The starting design is a 119-residue nanobody that sits against a helix and nearby loops of its target, a cytosolic fatty-acid binding protein domain from Pomacea canaliculata. All structures and outcomes here are model predictions, not experimental results.

Target sequence: MESLLGKWQVINSESEGLDEYFRKNDTPAEDRYALTSTQWTQSFLKDGDQWVSETAYGEIKDTLKFKLGQEVTHTTLRGKSLVGTFNIKDNKLVGSGTEDGIPFSSCDYVADGKLRAAFTLNGATAKFLLRKV

Starting nanobody: EVQLLESGGGLVQPGGSLRLSCAASGRTVSSLKMAWFRQAPGKERELVSEIKRSGSTKYADSVKGRFTISRDNSKNTLYLQMNSLKPEDTAVYYCNAIDNDGDYYGYYWGQGTLVTVSS

Predicted complex (target, then binder):
């Protein structure tokens, strides 16, 4: 899983499922614009057994710290309460839990030198492909 | 780094016109993807209009035919010409810029300018 570590930048043309995801989740307009229009980044860092995951849109950052197998509570940039657990399964970082009581799941892994990220909320999945930077 | 400063907001009667300005610094407006957003009281921020580096424009359905986005490279300024204003156009208007040039990227907002459309 050391392959996940580092900073990754979205390849916007490879994003999938965003229209349905935004519609089903009533995603705010400025978030839709940021996710489709910026070269946002995802980074992973380990400090001992603690993981640090950070999504950044220019100067705006959302930082999540967790330990594998241990439930974490995180307040998102929009003030939503994410409660979830992250684990390694088959060399993939998988997460599950709720966001304001709505079930989510996530899956992040490296294949062919690129990060493949998926986030499912309210039955809709957004998929991203990211290059290492 | 890009800095954005909006101006031109104010009080206007229904049917009136205003022109909003967004003065940019740090990068030329022609090298940026720029947009106007607005936020009415109690509502979330919404996209009003955008202009791509190419000059291609897009408008929200609610403002088509009434609003025109443009830029002036000599003054390094983005504009929003607002005609036939309605009470529902009352909002704080925000300038946005995205800089995706090469390996550098930026995502910038101005502080906003208030537009009030009222009798």
């Amino acid at each position: 899983m050391e392959s996940l570590l580092g900073k990754w930048q979205v390849i916007n043309s490879e994003s999938e499922g965003l229209d349905e995801y935004f519609r089903k989740n009533d995603t705010p307009a400025e978030d839709r614009y940021a996710l489709t229009s910026t070269q946002w980044t995802q980074s992973f860092l380990k400090d001992g057994d603690q993981w640090v995951s950070e999504t950044a849109y220019g100067e705006i950052k959302d930082t999540l710290k967790f330990k594998l197998g241990q439930e974490v509570t995180h307040t998102t940039l929009r003030g939503k309460s994410l409660v979830g657990t992250f684990n390694i399964k088959d060399n993939k970082l998988v997460g599950s839990g709720t966001e304001d009581g709505i079930p989510f799941s996530s899956c992040d892994y490296v294949a062919d030198g690129k990060l493949r990220a998926a986030f499912t909320l309210n039955g809709a999945t957004a998929k991203f492909l990211l290059r290492k930077v | 780094e890009v800095q954005l400063l909006e101006s031109g907001g104010g009080l206007v009667q229904p049917g009136g016109s205003l022109r909003l300005s967004c003065a940019a610094s740090g990068r030329t407006v022609s090298s940026l993807k720029m947009a106007w957003f607005r936020q009415a009281p109690g509502k979330e921020r919404e996209l009003v209009s955008e202009i791509k580096r190419s000059g291609s424009t897009k408008y929200a359905d609610s403002v088509k035919g009434r609003f025109t986005i443009s830029r002036d490279n000599s003054k390094n300024t983005l504009y929003l010409q607002m005609n036939s204003l309605k009470p529902e156009d009352t909002a704080v208007y925000y300038c946005n810029a995205i800089d995706n040039d090469g390996d550098y990227y930026g995502y910038y907002w101005g502080q906003g300018t208030l537009v009030t459309v009222s009798s």

Numbering is sequential, with no antibody scheme. The binder's Phe37, Glu50 and Ile98 gather around target Tyr33, while framework residues Arg45 and Trp109 rest on target Glu30. In CDR3, Asn100 hydrogen-bonds to the backbone of target Ser37, and Tyr105 and Tyr107 cover the area around target Tyr57. Each step modifies the best design so far, called the parent.

Step 1, G102R+Y108R, is computed to be unfavorable. Binder Gly102 only grazes target Gln39 and binder Tyr108 has no steady contact, yet the variant cannot be placed confidently. The contacts don't explain this, though losing a glycine may alter the loop's shape. The starting design remains the parent.

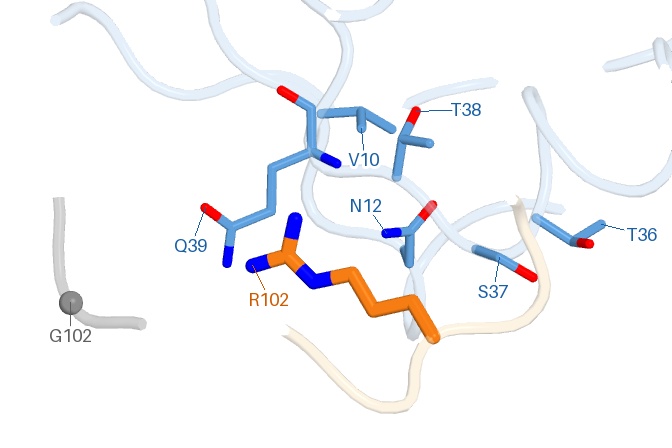
G102R on the parent's pose near target Ser37, Thr38 and Gln39, with the old side chain gray, the new one orange and target residues blue. Only one of the repeated predictions is pictured each time, with dashes for its possible hydrogen bonds; some don't hold up in repeat predictions, and the text doesn't count them.

Step 2 makes N96G+I98Q+Y105W, which is computed to be unfavorable and is dropped. Binder Ile98 lies against target Tyr33, Ser37 and Thr38, and binder Tyr105 hydrogen-bonds to the target backbone at Ala56 and Gly58. No reliable pose emerges, perhaps because glutamine makes a packing position polar, tryptophan lacks the hydroxyl, or glycine loosens the loop's base.

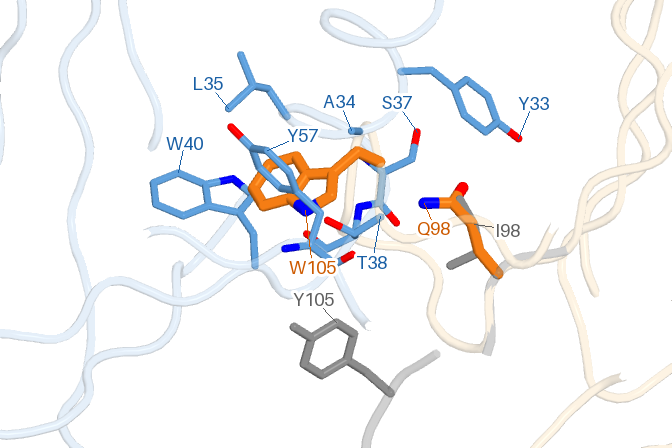
Y105W and I98Q on the parent's pose, beside target Tyr33, Thr38 and Tyr57.

For step 3, A35W+N100K, the computed result is unfavorable, so the parent stays. Binder Ala35 just reaches target Tyr33, where tryptophan may not fit, and lysine probably cannot reproduce binder Asn100's hydrogen bond to the target backbone. Either could explain why the binding mode becomes uncertain.

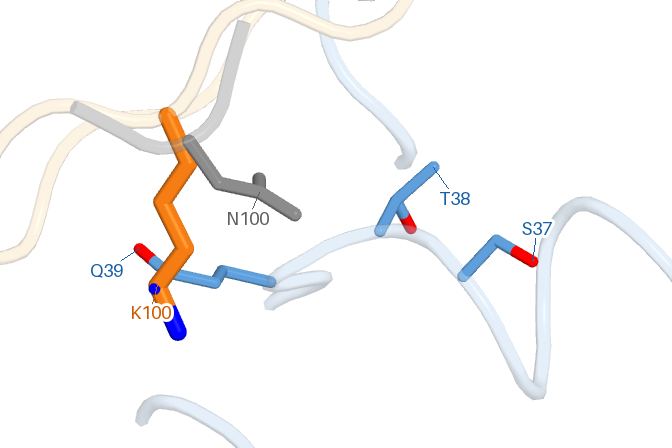
N100K overlaid on the parent's pose, with target Ser37, Thr38 and Gln39.

Step 4, K33Q+E50D, is computed to be strongly favorable. Binder Lys33 only brushes target Tyr33 and Ser37, whereas Gln33 hydrogen-bonds to that tyrosine. Binder Asp50 keeps the glutamate's hydrogen bond to it and adds packing, and binder Ala35 now packs there too. Shorter polar side chains plausibly let the ring settle deeper, though their separate contributions are unknown. Binder Tyr107 loses contact with target Tyr57 and Ile60, but the pair is carried forward.

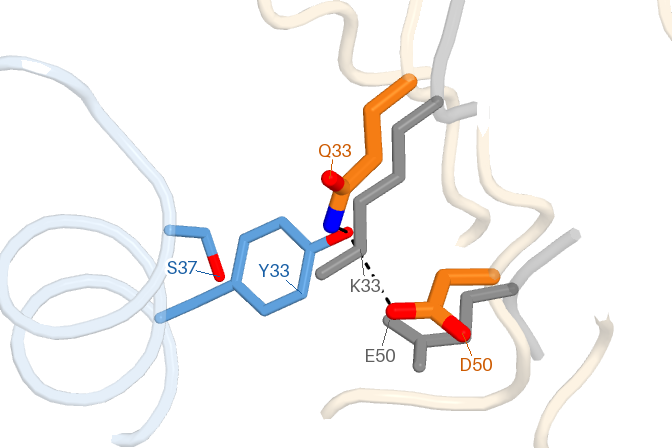
K33Q and E50D beside target Tyr33 and Ser37.

Step 5 introduces Y104H+Y105L+Y107M, a set computed to be favorable. Binder Tyr105, by now hydrogen-bonded to target Gln9, becomes a leucine with only glancing contacts. At binder position 107, methionine gives up a hydrogen bond to the target Glu30 backbone but keeps target Ala34 and regains Tyr57. A flexible, nonpolar chain may fit between those two better than a ring. Neither residue at binder position 104 makes steady contact. All three substitutions join the parent.

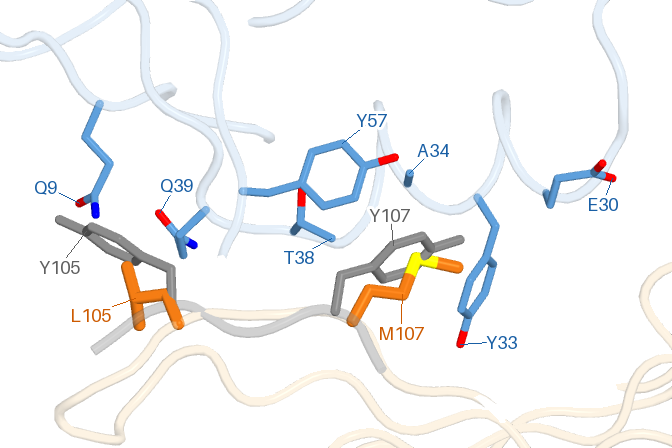
Y105L and Y107M with target Gln9, Glu30, Ala34 and Tyr57.

In step 6, A35Y+N100V is computed to be strongly unfavorable. Valine has no side-chain amide to replace binder Asn100's hydrogen bonds to the backbone of target Ser37 and Gln39, and a tyrosine at binder position 35 may crowd target Tyr33. The variant has no dependable placement and is discarded.

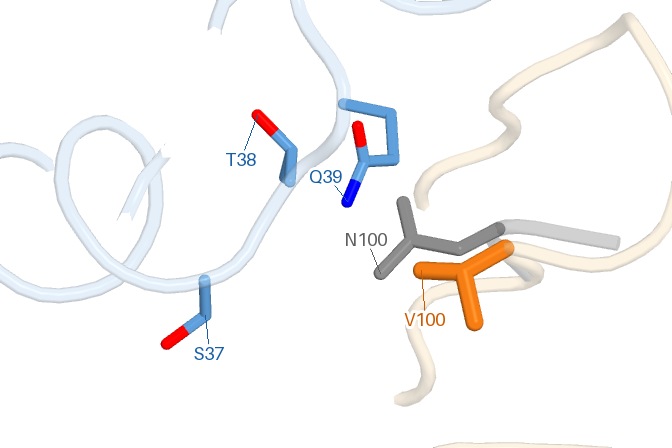
N100V on the parent's pose, facing target Ser37, Thr38 and Gln39.

Step 7, T28S+S31Y+L105A, is computed to be favorable and becomes the parent. Binder Leu105 skims several target residues, while Ala105 packs against target Tyr57. Binder Asn100 now hydrogen-bonds to that tyrosine as well, suggesting that less bulk lets CDR3 close around it. The two CDR1 positions make no steady contact before or after, but an indirect contribution cannot be excluded.

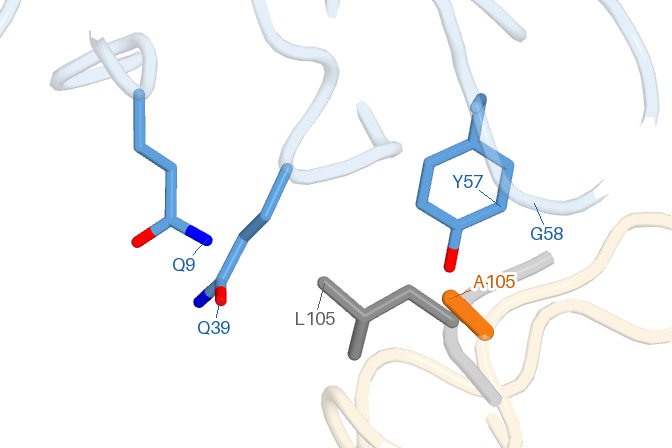
L105A among target Gln9, Gln39, Tyr57 and Gly58.

With A35M+N96L+M107F, step 8 is computed to be strongly unfavorable, and the parent is retained. Binder Ala35 and Asn96 both border target Tyr33, and binder Met107 lies against target Ala34 and Tyr57. The complex becomes uncertain, possibly because the added bulk crowds one or both tyrosines.

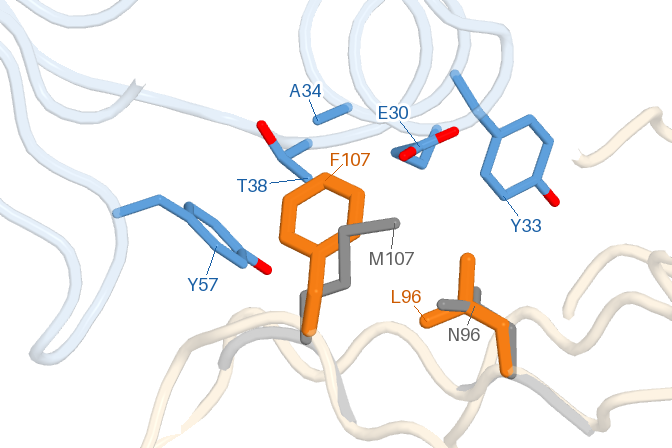
M107F and N96L on the parent's pose, near target Tyr33, Ala34 and Tyr57.

Step 9 tries Q33V+D50T+N100L, and the computed effect is strongly unfavorable. It replaces both binder side chains that hydrogen-bond to target Tyr33, plus the amide linking the binder to target Ser37, Gln39 and Tyr57. Valine and leucine cannot make those bonds, and threonine may be too short, which would account for the unresolved pose. None is kept.

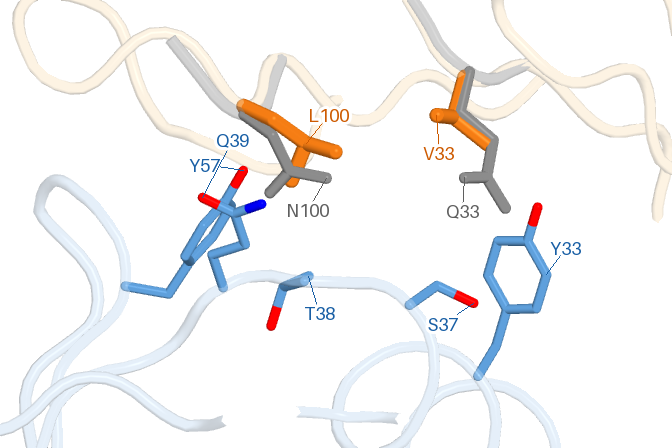
N100L and Q33V on the parent's pose, with target Tyr33, Ser37, Gln39 and Tyr57.

Step 10, A35V+N100H+A105L, is computed to be strongly unfavorable and is set aside. The two binder alanines pack on target Tyr33 and Tyr57 respectively, and branched replacements may push those rings away. Histidine can hydrogen-bond, but probably not with the geometry of binder Asn100. Without a trustworthy pose, these remain inferences.

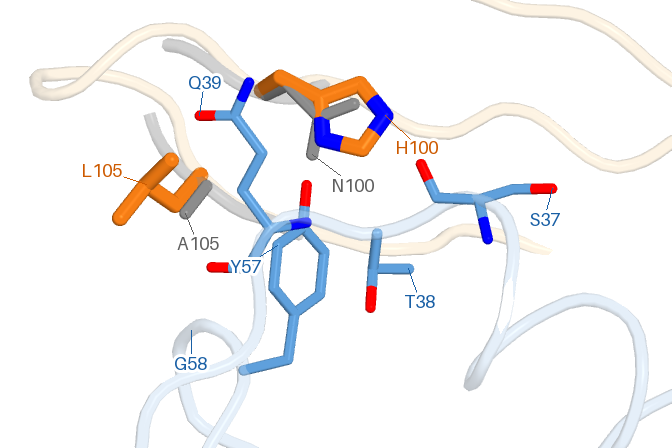
N100H and A105L on the parent's pose, beside target Ser37, Gln39 and Tyr57.

The substitutions in step 11, I98V+D99S+G106Y, are computed to be strongly unfavorable. Binder Ile98 now bridges target Tyr33 and Tyr57. The latter also hydrogen-bonds to the backbone of binder Asp99 and lightly touches binder Gly106. Valine may shorten the bridge, while the other changes could reshape the loop. No convincing pose results, and the parent stands.

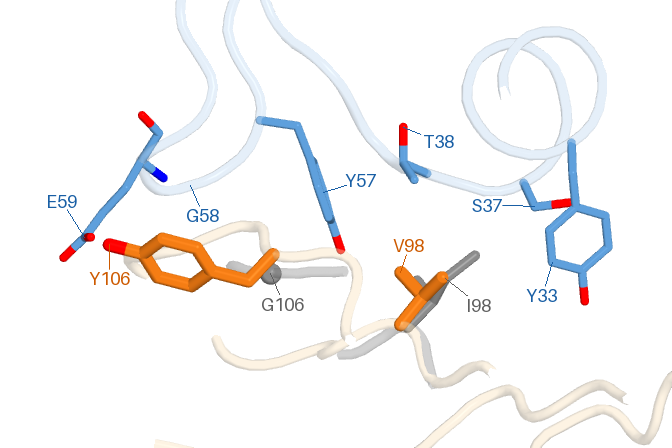
I98V and G106Y on the parent's pose, with target Tyr33, Thr38 and Tyr57.

Step 12 pairs D50L+M107Q and is computed to be strongly unfavorable. Leucine removes a hydrogen-bond partner of target Tyr33, while glutamine puts an amide where methionine packs on target Ala34 and Tyr57. Either polarity swap could explain the poorly defined complex, and neither is carried forward.

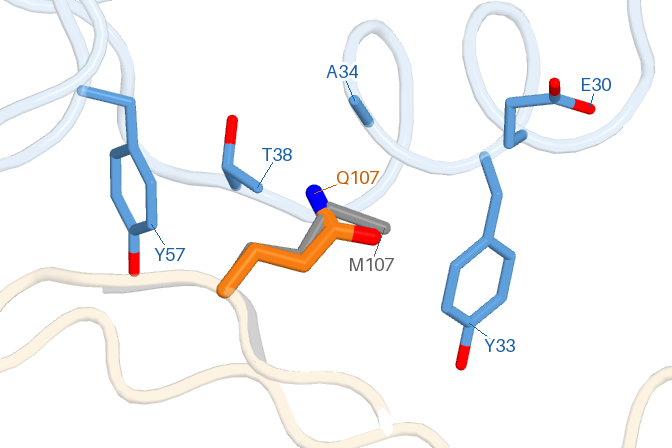
M107Q on the parent's pose, near target Ala34, Thr38 and Tyr57.

Step 13, Q33R+A105Y+M107Y, is computed to be unfavorable. Binder Arg33 still hydrogen-bonds to target Tyr33. Binder Tyr107 packs broadly and bonds to the backbone of target Glu30, while binder position 105 leaves target Tyr57 for Gln39. These reasonable-looking contacts don't clearly explain the result, although the larger rings may disturb the fit around target Tyr57. The parent is unchanged.

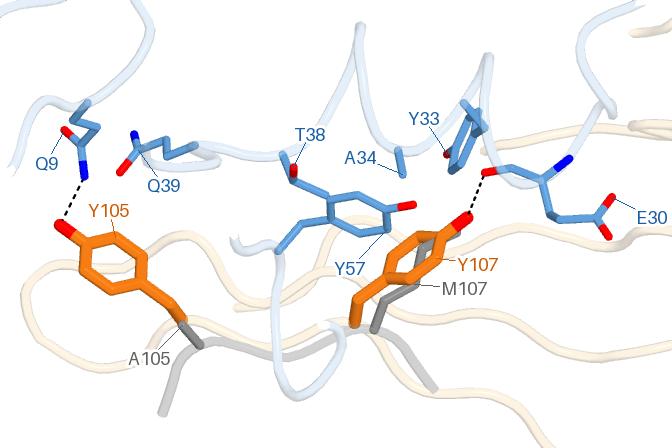
M107Y and A105Y with target Glu30, Ala34, Gln39 and Tyr57.

For step 14, N96F+D99F+M107Y, the computed outcome is strongly unfavorable, so nothing is kept. Binder Asn96 sits at the edge of target Tyr33, and binder Asp99 and Met107 both engage target Tyr57. Three new aromatic rings may overfill or distort CDR3, leaving its placement in doubt.

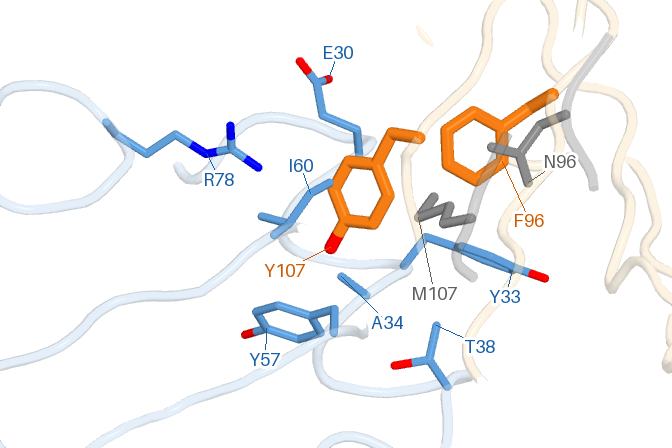
M107Y and N96F near target Glu30, Tyr33, Ala34 and Tyr57.

Step 15, Q33R+D50E+A105Y, is computed to be strongly unfavorable and is rejected. It shares two substitutions with step 13, but keeps binder Met107, lengthens binder Asp50 and yields no reliable pose. Long side chains at binder positions 33 and 50 together may leave target Tyr33 too little room, consistent with step 4.

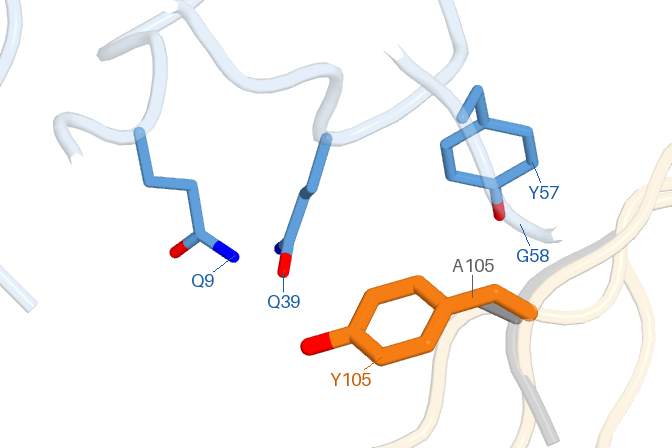
A105Y on the parent's pose, among target Gln9, Gln39, Tyr57 and Gly58.

The best design overall comes from step 7 and carries T28S+S31Y+K33Q+E50D+Y104H+Y105A+Y107M. It is computed to be far more favorable than the start, with a confidently predicted interface.

Final sequence: EVQLLESGGGLVQPGGSLRLSCAASGRSVSYLQMAWFRQAPGKERELVSDIKRSGSTKYADSVKGRFTISRDNSKNTLYLQMNSLKPEDTAVYYCNAIDNDGDHAGMYWGQGTLVTVSS

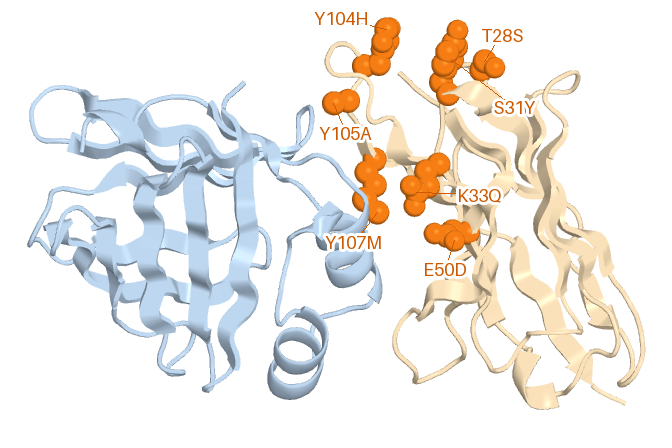
The whole final complex, with the target pale blue, the binder pale orange and side chains that differ from the start as orange spheres.

The predictions favor a binder that fits closely around the target's Tyr33 and Tyr57. For the first, that means compact hydrogen-bonding partners at binder Gln33 and Asp50, a small Ala35, and hydrophobic support from Phe37 and Leu47. For the second, it means a small binder Ala105, a flexible, nonpolar Met107 and a backbone hydrogen bond from Asp99. Binder Ile98 spans both rings, binder Asn100 ties its amide to the target backbone at Ser37 and Gln39, and binder Trp109 rests on target Glu30.

On the binder, the predictions disfavor enlarging Ala35, replacing Ile98 or Asn100, putting hydrophobic side chains at positions 33, 50 or 96, and returning aromatic bulk to positions 105 and 107. Every step combines substitutions, so these preferences are patterns across variants and not isolated effects.